Scientist: The target is a 4Fe-4S ferredoxin-type domain-containing protein, with this sequence: MAKVVIDELRCKGCALCTAACPHGLLQLRRTISRQGFFPVELSSDKQDRCTSCALCAQMCPDLAISVFRKKKSE

The starting binder is an antibody Fv: VH: EVQLVQSGAEVKKPGSSVKVSCKASGYTIRYYRYSWVRQAPGQGLEWMGVILPTFGIINYAQKFQGRVTITADESTSTAYMELSSLRSEDTAVYYCARNQLGAGSTLAYWGQGTLVTVSS VL: NFMLTQPHSVSESPGKTVTISCTRSSGSIDSYAVQWYQQRPGSAPTTVIYENSERPSGVPDRFSGSIDSSSNSASLTISGLKTEDEADYYCQSRGDSPFTYVFGGGTKLTVL

A model of the two together, with the target as the first chain:
């Protein structure tokens, strides 16, 4: 399970969350969503660098970001 | 268009303080990183500190810890940097800079700079 | 707790290619995105490269950025050098602590 999940149905691509990430891990996606926006993403190869601080989610005005701590799979 | 307009040049005596303002045009400053960077004559860029008002995050470079105070006033869309106990080596141009949307670790928009001269 | 080291000066003739290096002293250059700024005399810096290799709108494609993991360095390359490119150039990345920044010492580019 990814540490950061972006709901592209809610994300309008305002990019405010990129200022909140202390590690600089979020970027705008280059492909358009079904809603007509370029949502933010945290690519799968960067998920391990996330510290699950949730500042990005707290910044998001559209409530599009969920943050989890990675746990051992069961 | 993002514009950052800084306060005018100042001449200060050693031991005094200076407070430089950086006014953002037409938008709330709450959601962006504002850094202060100085440049002594003939020298390189030196990062002093950053504020992200949303979370009350303020960090200073170790060299300036204890002498610098960075604040933001959302009602006037203005960021401030105050440097105390001034010495001649604090003579420099002081810049404010804001991050680019999509790239939070950048310094994409710069104010025009404020010359602070500390004369003995 | 690392430094970014740049050559003090470089020079090259119009039309040629110049490369300015930015070497990280400890830890990997791959850890943090590198930005490059151009500063003409008397002016504030402007961004010419961000996120290692991206150009802001309005920056000509003769400016390019790259990362070399083996030498632990970033590079700014300017091809088709013009006299207007004469300026100081700085690399920058985040520091090891959150919400911190590190600048290189700067490089004076002379176009002769």

Where does it sit?

Colleague: On a patch of helices and loops. Target Leu16, Ala19, Ala20, Pro22, Leu55 and Met59 offer a nonpolar surface, with His23, Arg30 and Arg49 providing polar contacts. Everything said here about binding, structures and outcomes alike, is computed rather than measured. Binder residues carry VH or VL, and numbering is sequential along each chain.

Scientist: What does the first round, VH L52V + VL P98F, do?

Colleague: It ranks worse, so the start remains the reference, our best design so far. VH Leu52 lies against target Met59, and VL Pro98 against target Pro22. The variant cannot be placed reliably. A shorter side chain at one contact or a bulkier one at the other may spoil the fit.

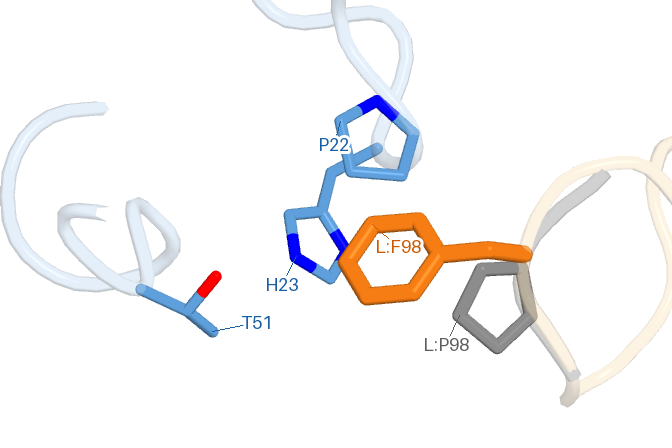
VL P98F near target Pro22, His23 and Thr51, with the variant overlaid on the earlier pose, the old side chain gray, the new orange and target residues blue. In every panel, a dashed line is a polar contact in that particular model; the text counts only contacts that most of the models share.

Scientist: And VL A33N + VL F99W?

Colleague: Predicted binding is stronger, and both substitutions are kept. VL Trp99 meets target Ala20 and Pro22 as the phenylalanine does, though it misses Leu55. VL position 33 has no consistent contact either way, while VH Phe55 and VL Pro98 lose touch with target Ala20 and Pro22, respectively. The contacts leave the gain unexplained.

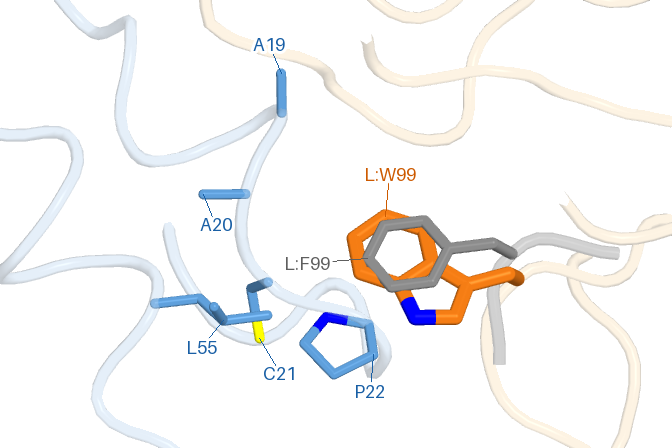
VL F99W beside target Ala20, Pro22 and Leu55.

Scientist: How does VH F55E + VH N99V fare?

Colleague: It ranks far worse and is dropped. In the reference, VH Phe55 covers target Leu55, Gln58 and Met59, while VH Asn99 grazes target Ala19. The variant's placement is uncertain. Putting a carboxylate on that largely nonpolar surface is probably costly, though the valine may contribute.

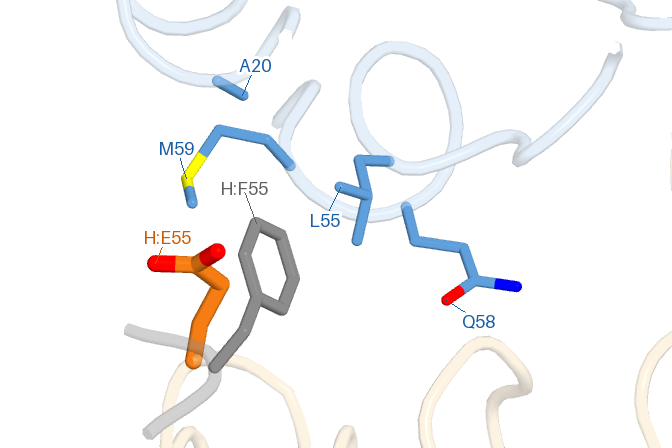
VH F55E with target Ala20, Leu55, Gln58 and Met59.

Scientist: What about VL S31D + VL R94G?

Colleague: It outperforms the reference in silico and replaces it. VL Asp31 rests against target Arg49, without the serine's backbone hydrogen bond. VL Gly94 gives up the arginine's hydrogen bonds to target Pro22 and His23. However, VL Tyr32 now reaches target His23 and Leu25, and VH Gly102 forms a backbone hydrogen bond with target Leu28. Removing the long arginine may let its neighbours settle closer, but neither substitution is isolated.

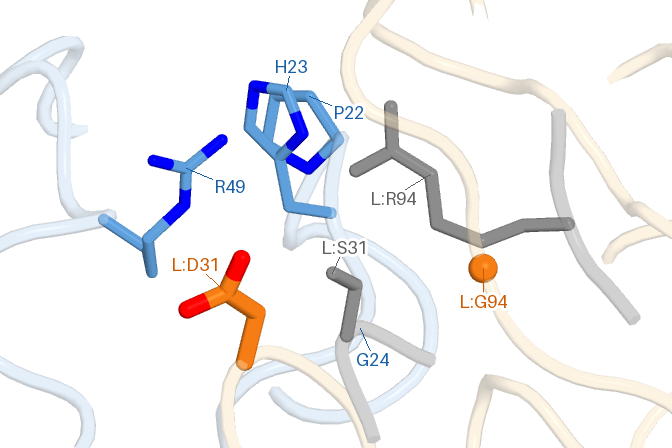
VL S31D + VL R94G near target Pro22, His23 and Arg49.

Scientist: And VH S105V + VL D31S?

Colleague: This ranks better and becomes the reference. VH Val105 only brushes target His23 and Gly24, losing the serine's hydrogen bond to the Gly24 backbone. The restored VL Ser31 stays against target Arg49, VL Tyr32 leaves that arginine, and the bond from VH Gly102 to target Leu28 disappears. These losses offer no clear reason for the improvement.

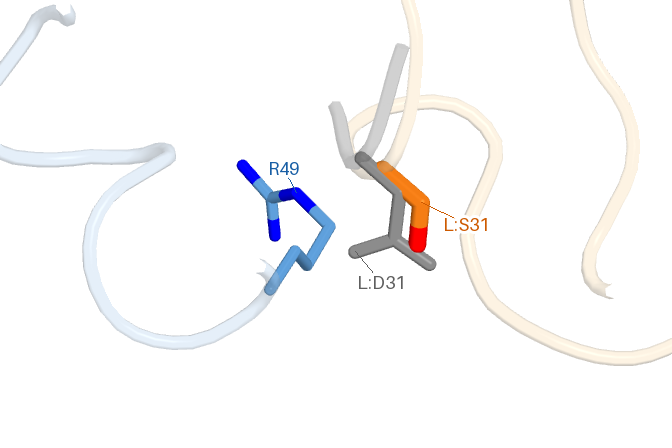
VL D31S beside target Arg49.

Scientist: What happens with VH Y32W + VL S31I?

Colleague: Predicted binding is weaker, so neither stays. VH position 32 has no lasting contact with either ring, and VL Ile31 still touches target Arg49. VL Asp96 gains a backbone hydrogen bond to that arginine, but VL Tyr32 loses target His23, which may matter more.

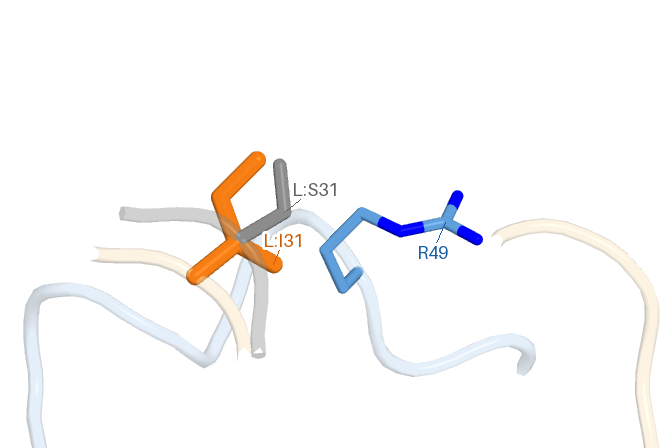
VL S31I beside target Arg49.

Scientist: How about VL D96H + VL W99V?

Colleague: By the model, it is far less likely to bind, and the reference stands. There, VL Trp99 spans target Ala20, Cys21, Pro22 and Leu55, with a backbone hydrogen bond to Pro22, whereas VL Asp96 just skims target His23. No dependable arrangement emerges for the variant. Valine is plausibly too small to replace the ring, although the histidine could share the blame.

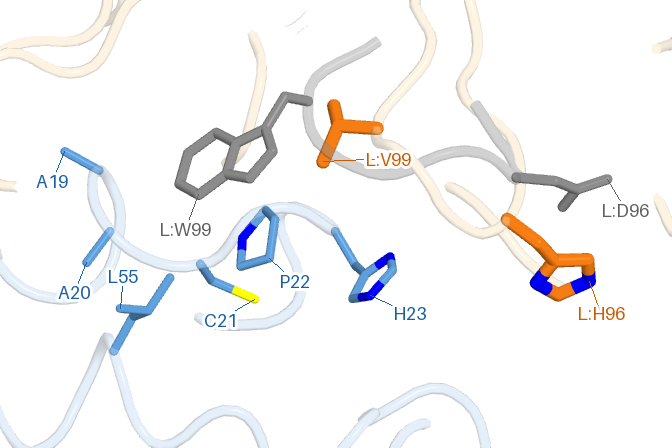
VL D96H + VL W99V with target Ala20, Pro22, His23 and Leu55.

Scientist: And VH Y31W + VH R33E?

Colleague: It underperforms badly in silico and is set aside. VH Tyr31 normally lies on target Leu16 and Met59, and VH Arg33 hydrogen-bonds to the backbone of target Ala19 and Cys21. The variant's contacts cannot be read with confidence. Glutamate cannot donate hydrogen bonds to backbone carbonyls as arginine can, a likely problem, and the larger tryptophan may also fit poorly.

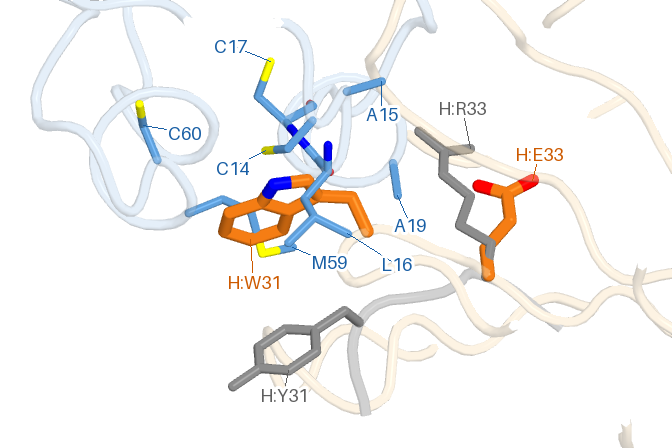
VH Y31W + VH R33E, overlaid on the earlier pose, near target Leu16, Ala19 and Met59.

Scientist: What does VH T54I + VL D30G do?

Colleague: It ranks about the same, and the reference is retained. VH Ile54 meets target Met59 just as the similarly branched threonine does, and VL position 30 remains at the fringe of target Lys46. VL Tyr32 regains target Arg49 without evident benefit.

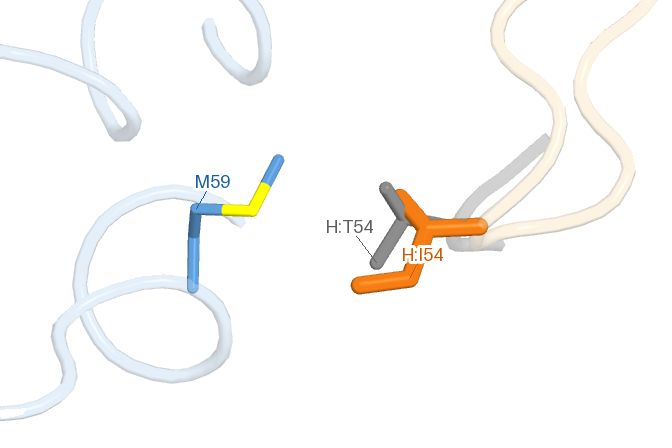
VH T54I beside target Met59.

Scientist: And VL D30G + VL E54N?

Colleague: Predicted binding is essentially unchanged, and neither is adopted. VL Gly30 again hardly reaches target Lys46. VL Asn54 loses the glutamate's salt bridge with target Arg30, keeping only a glancing contact, so that bridge seems to contribute little.

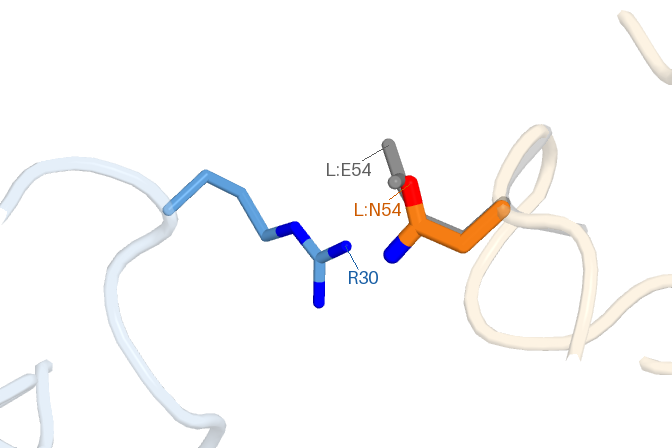
VL E54N beside target Arg30.

Scientist: What about VL E54K alone?

Colleague: It ranks level with the reference, which keeps its glutamate. VL Lys54 lies against target Arg30 despite their like charges, and VL Tyr32 picks up target Arg49. Perhaps water screens the charges, since acidic, neutral and basic residues all fare similarly here.

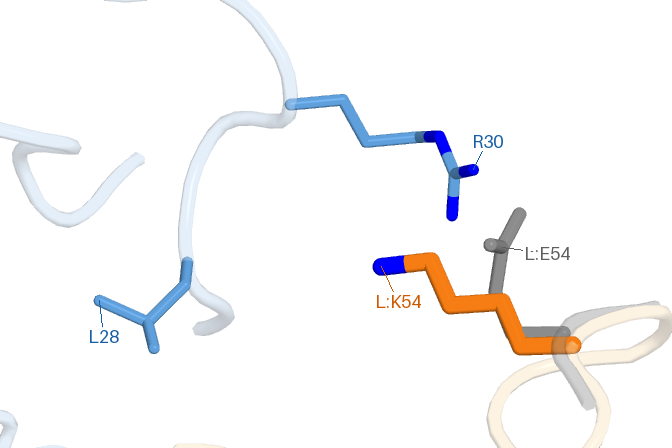
VL E54K near target Leu28 and Arg30.

Scientist: How does VL G94P fare?

Colleague: The model makes it more likely to bind, and it is carried forward. Where glycine has no stable contact, VL Pro94 presses against target His23. VH Val105 also settles onto target Gly24, while VH Arg33 loses its close packing with target Ala19. Proline probably helps by supplying a compact nonpolar surface and stiffening the loop.

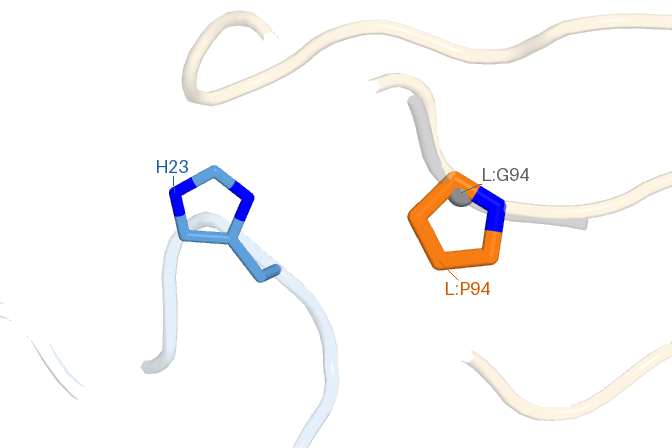
VL G94P beside target His23.

Scientist: And VH L52R?

Colleague: It underperforms in silico, so leucine stays. VH Arg52 keeps the contacts with target Ala19 and Met59, adds Ala20, and hydrogen-bonds to the Ala19 backbone. But VH Arg33 loses its own bond to that backbone, VH Ala103 its bond to target Thr18, and VL Trp99 its contact with target Leu55. The new arginine appears to displace more useful interactions than it adds.

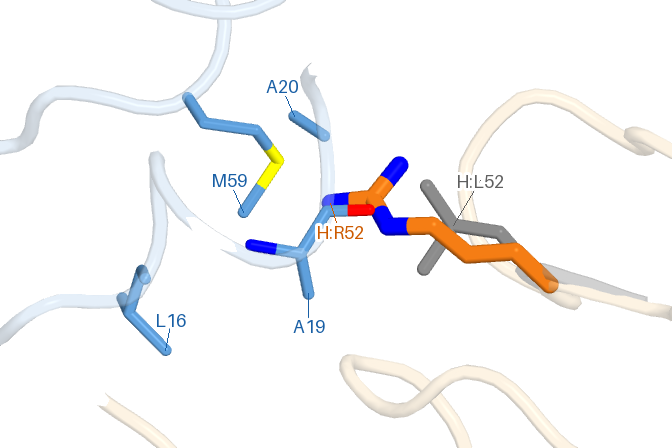
VH L52R among target Leu16, Ala19, Ala20 and Met59.

Scientist: What comes of VH A103R + VL W99F?

Colleague: It performs comparably in silico, leaving the reference in place. VH Arg103 loses the alanine's backbone hydrogen bond to target Thr18. VL Phe99 misses target Cys21 but preserves the contacts with Ala20, Pro22 and Leu55, including the backbone bond. Either aromatic ring seems adequate, which cautions against crediting tryptophan alone for the second round.

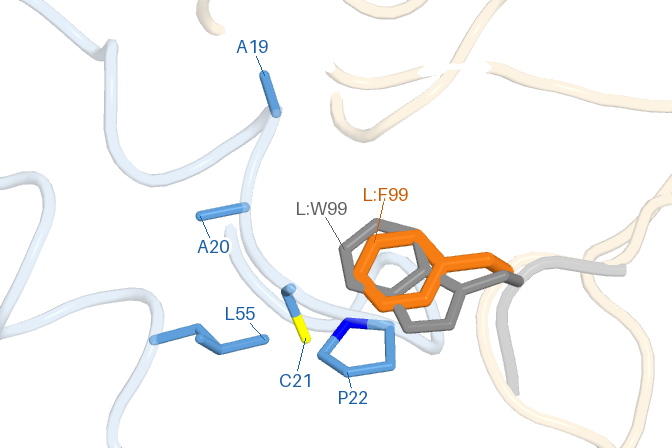
VL W99F with target Ala20, Cys21, Pro22 and Leu55.

Scientist: And VH L52N + VH G104F?

Colleague: Predicted binding is much weaker, and both are rejected. VH Asn52 hydrogen-bonds to the target Ala19 backbone but loses the leucine's nonpolar contacts with Ala19 and Met59. VH Phe104 leans on target Thr18 and Gly24, where glycine only grazes Thr18 and Ala19, and VH Ala103 loses its bond to target Thr18. Lost packing, a crowded loop or both could be responsible.

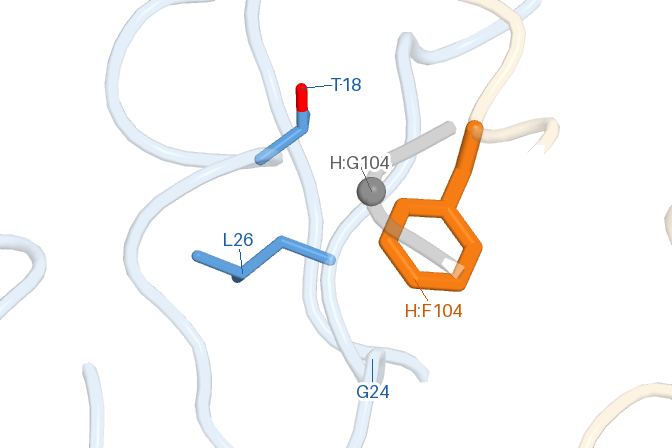
VH G104F near target Thr18, Gly24 and Leu26, with the old binder overlaid on the new pose.

Scientist: Which design is best overall?

Colleague: The reference established by VL G94P, which ranks far better than the start and has a confidently predicted interface. Relative to the start, it carries VH S105V + VL A33N + VL R94P + VL F99W.

Its sequence is: VH: EVQLVQSGAEVKKPGSSVKVSCKASGYTIRYYRYSWVRQAPGQGLEWMGVILPTFGIINYAQKFQGRVTITADESTSTAYMELSSLRSEDTAVYYCARNQLGAGVTLAYWGQGTLVTVSS VL: NFMLTQPHSVSESPGKTVTISCTRSSGSIDSYNVQWYQQRPGSAPTTVIYENSERPSGVPDRFSGSIDSSSNSASLTISGLKTEDEADYYCQSPGDSPWTYVFGGGTKLTVL

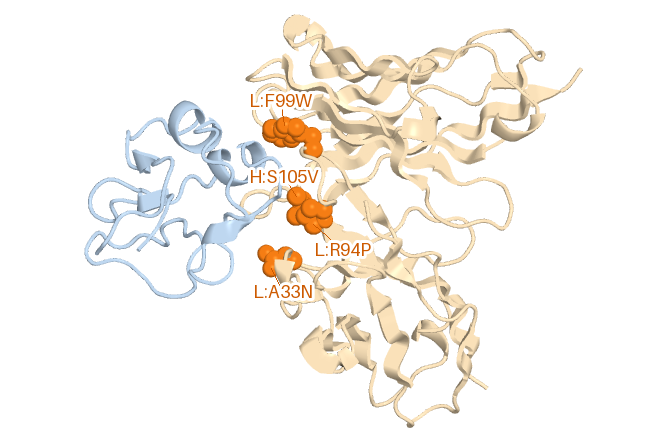
The whole final complex, with the target pale blue, the binder pale orange and side chains that differ from the start as orange spheres.

Scientist: So what does this target want from a binder?

Colleague: The predictions favor nonpolar cover with well-placed backbone hydrogen bonds. That means VH Tyr31, Leu52 and Phe55 around target Met59, an aromatic ring at VL 99 over target Ala20 and Pro22, and VL Pro94 and Tyr32 against target His23. VH Arg33 bonds to the target backbone, while the small VH Gly102 and Ala103 offer their own backbones to target Thr18. In the final model, VH Val105 also meets target Gly24, and VL Asn33 hydrogen-bonds to target Gln27.

They disfavor arginine at VH 52, where no replacement tried matches leucine. Paired substitutions also suggest avoiding acids at VH 33 and 55, a small side chain at VL 99 and bulk at VH 104. The charge at VL 54 appears to matter little, so the predictions favor preserving the close fit over adding charge pairs.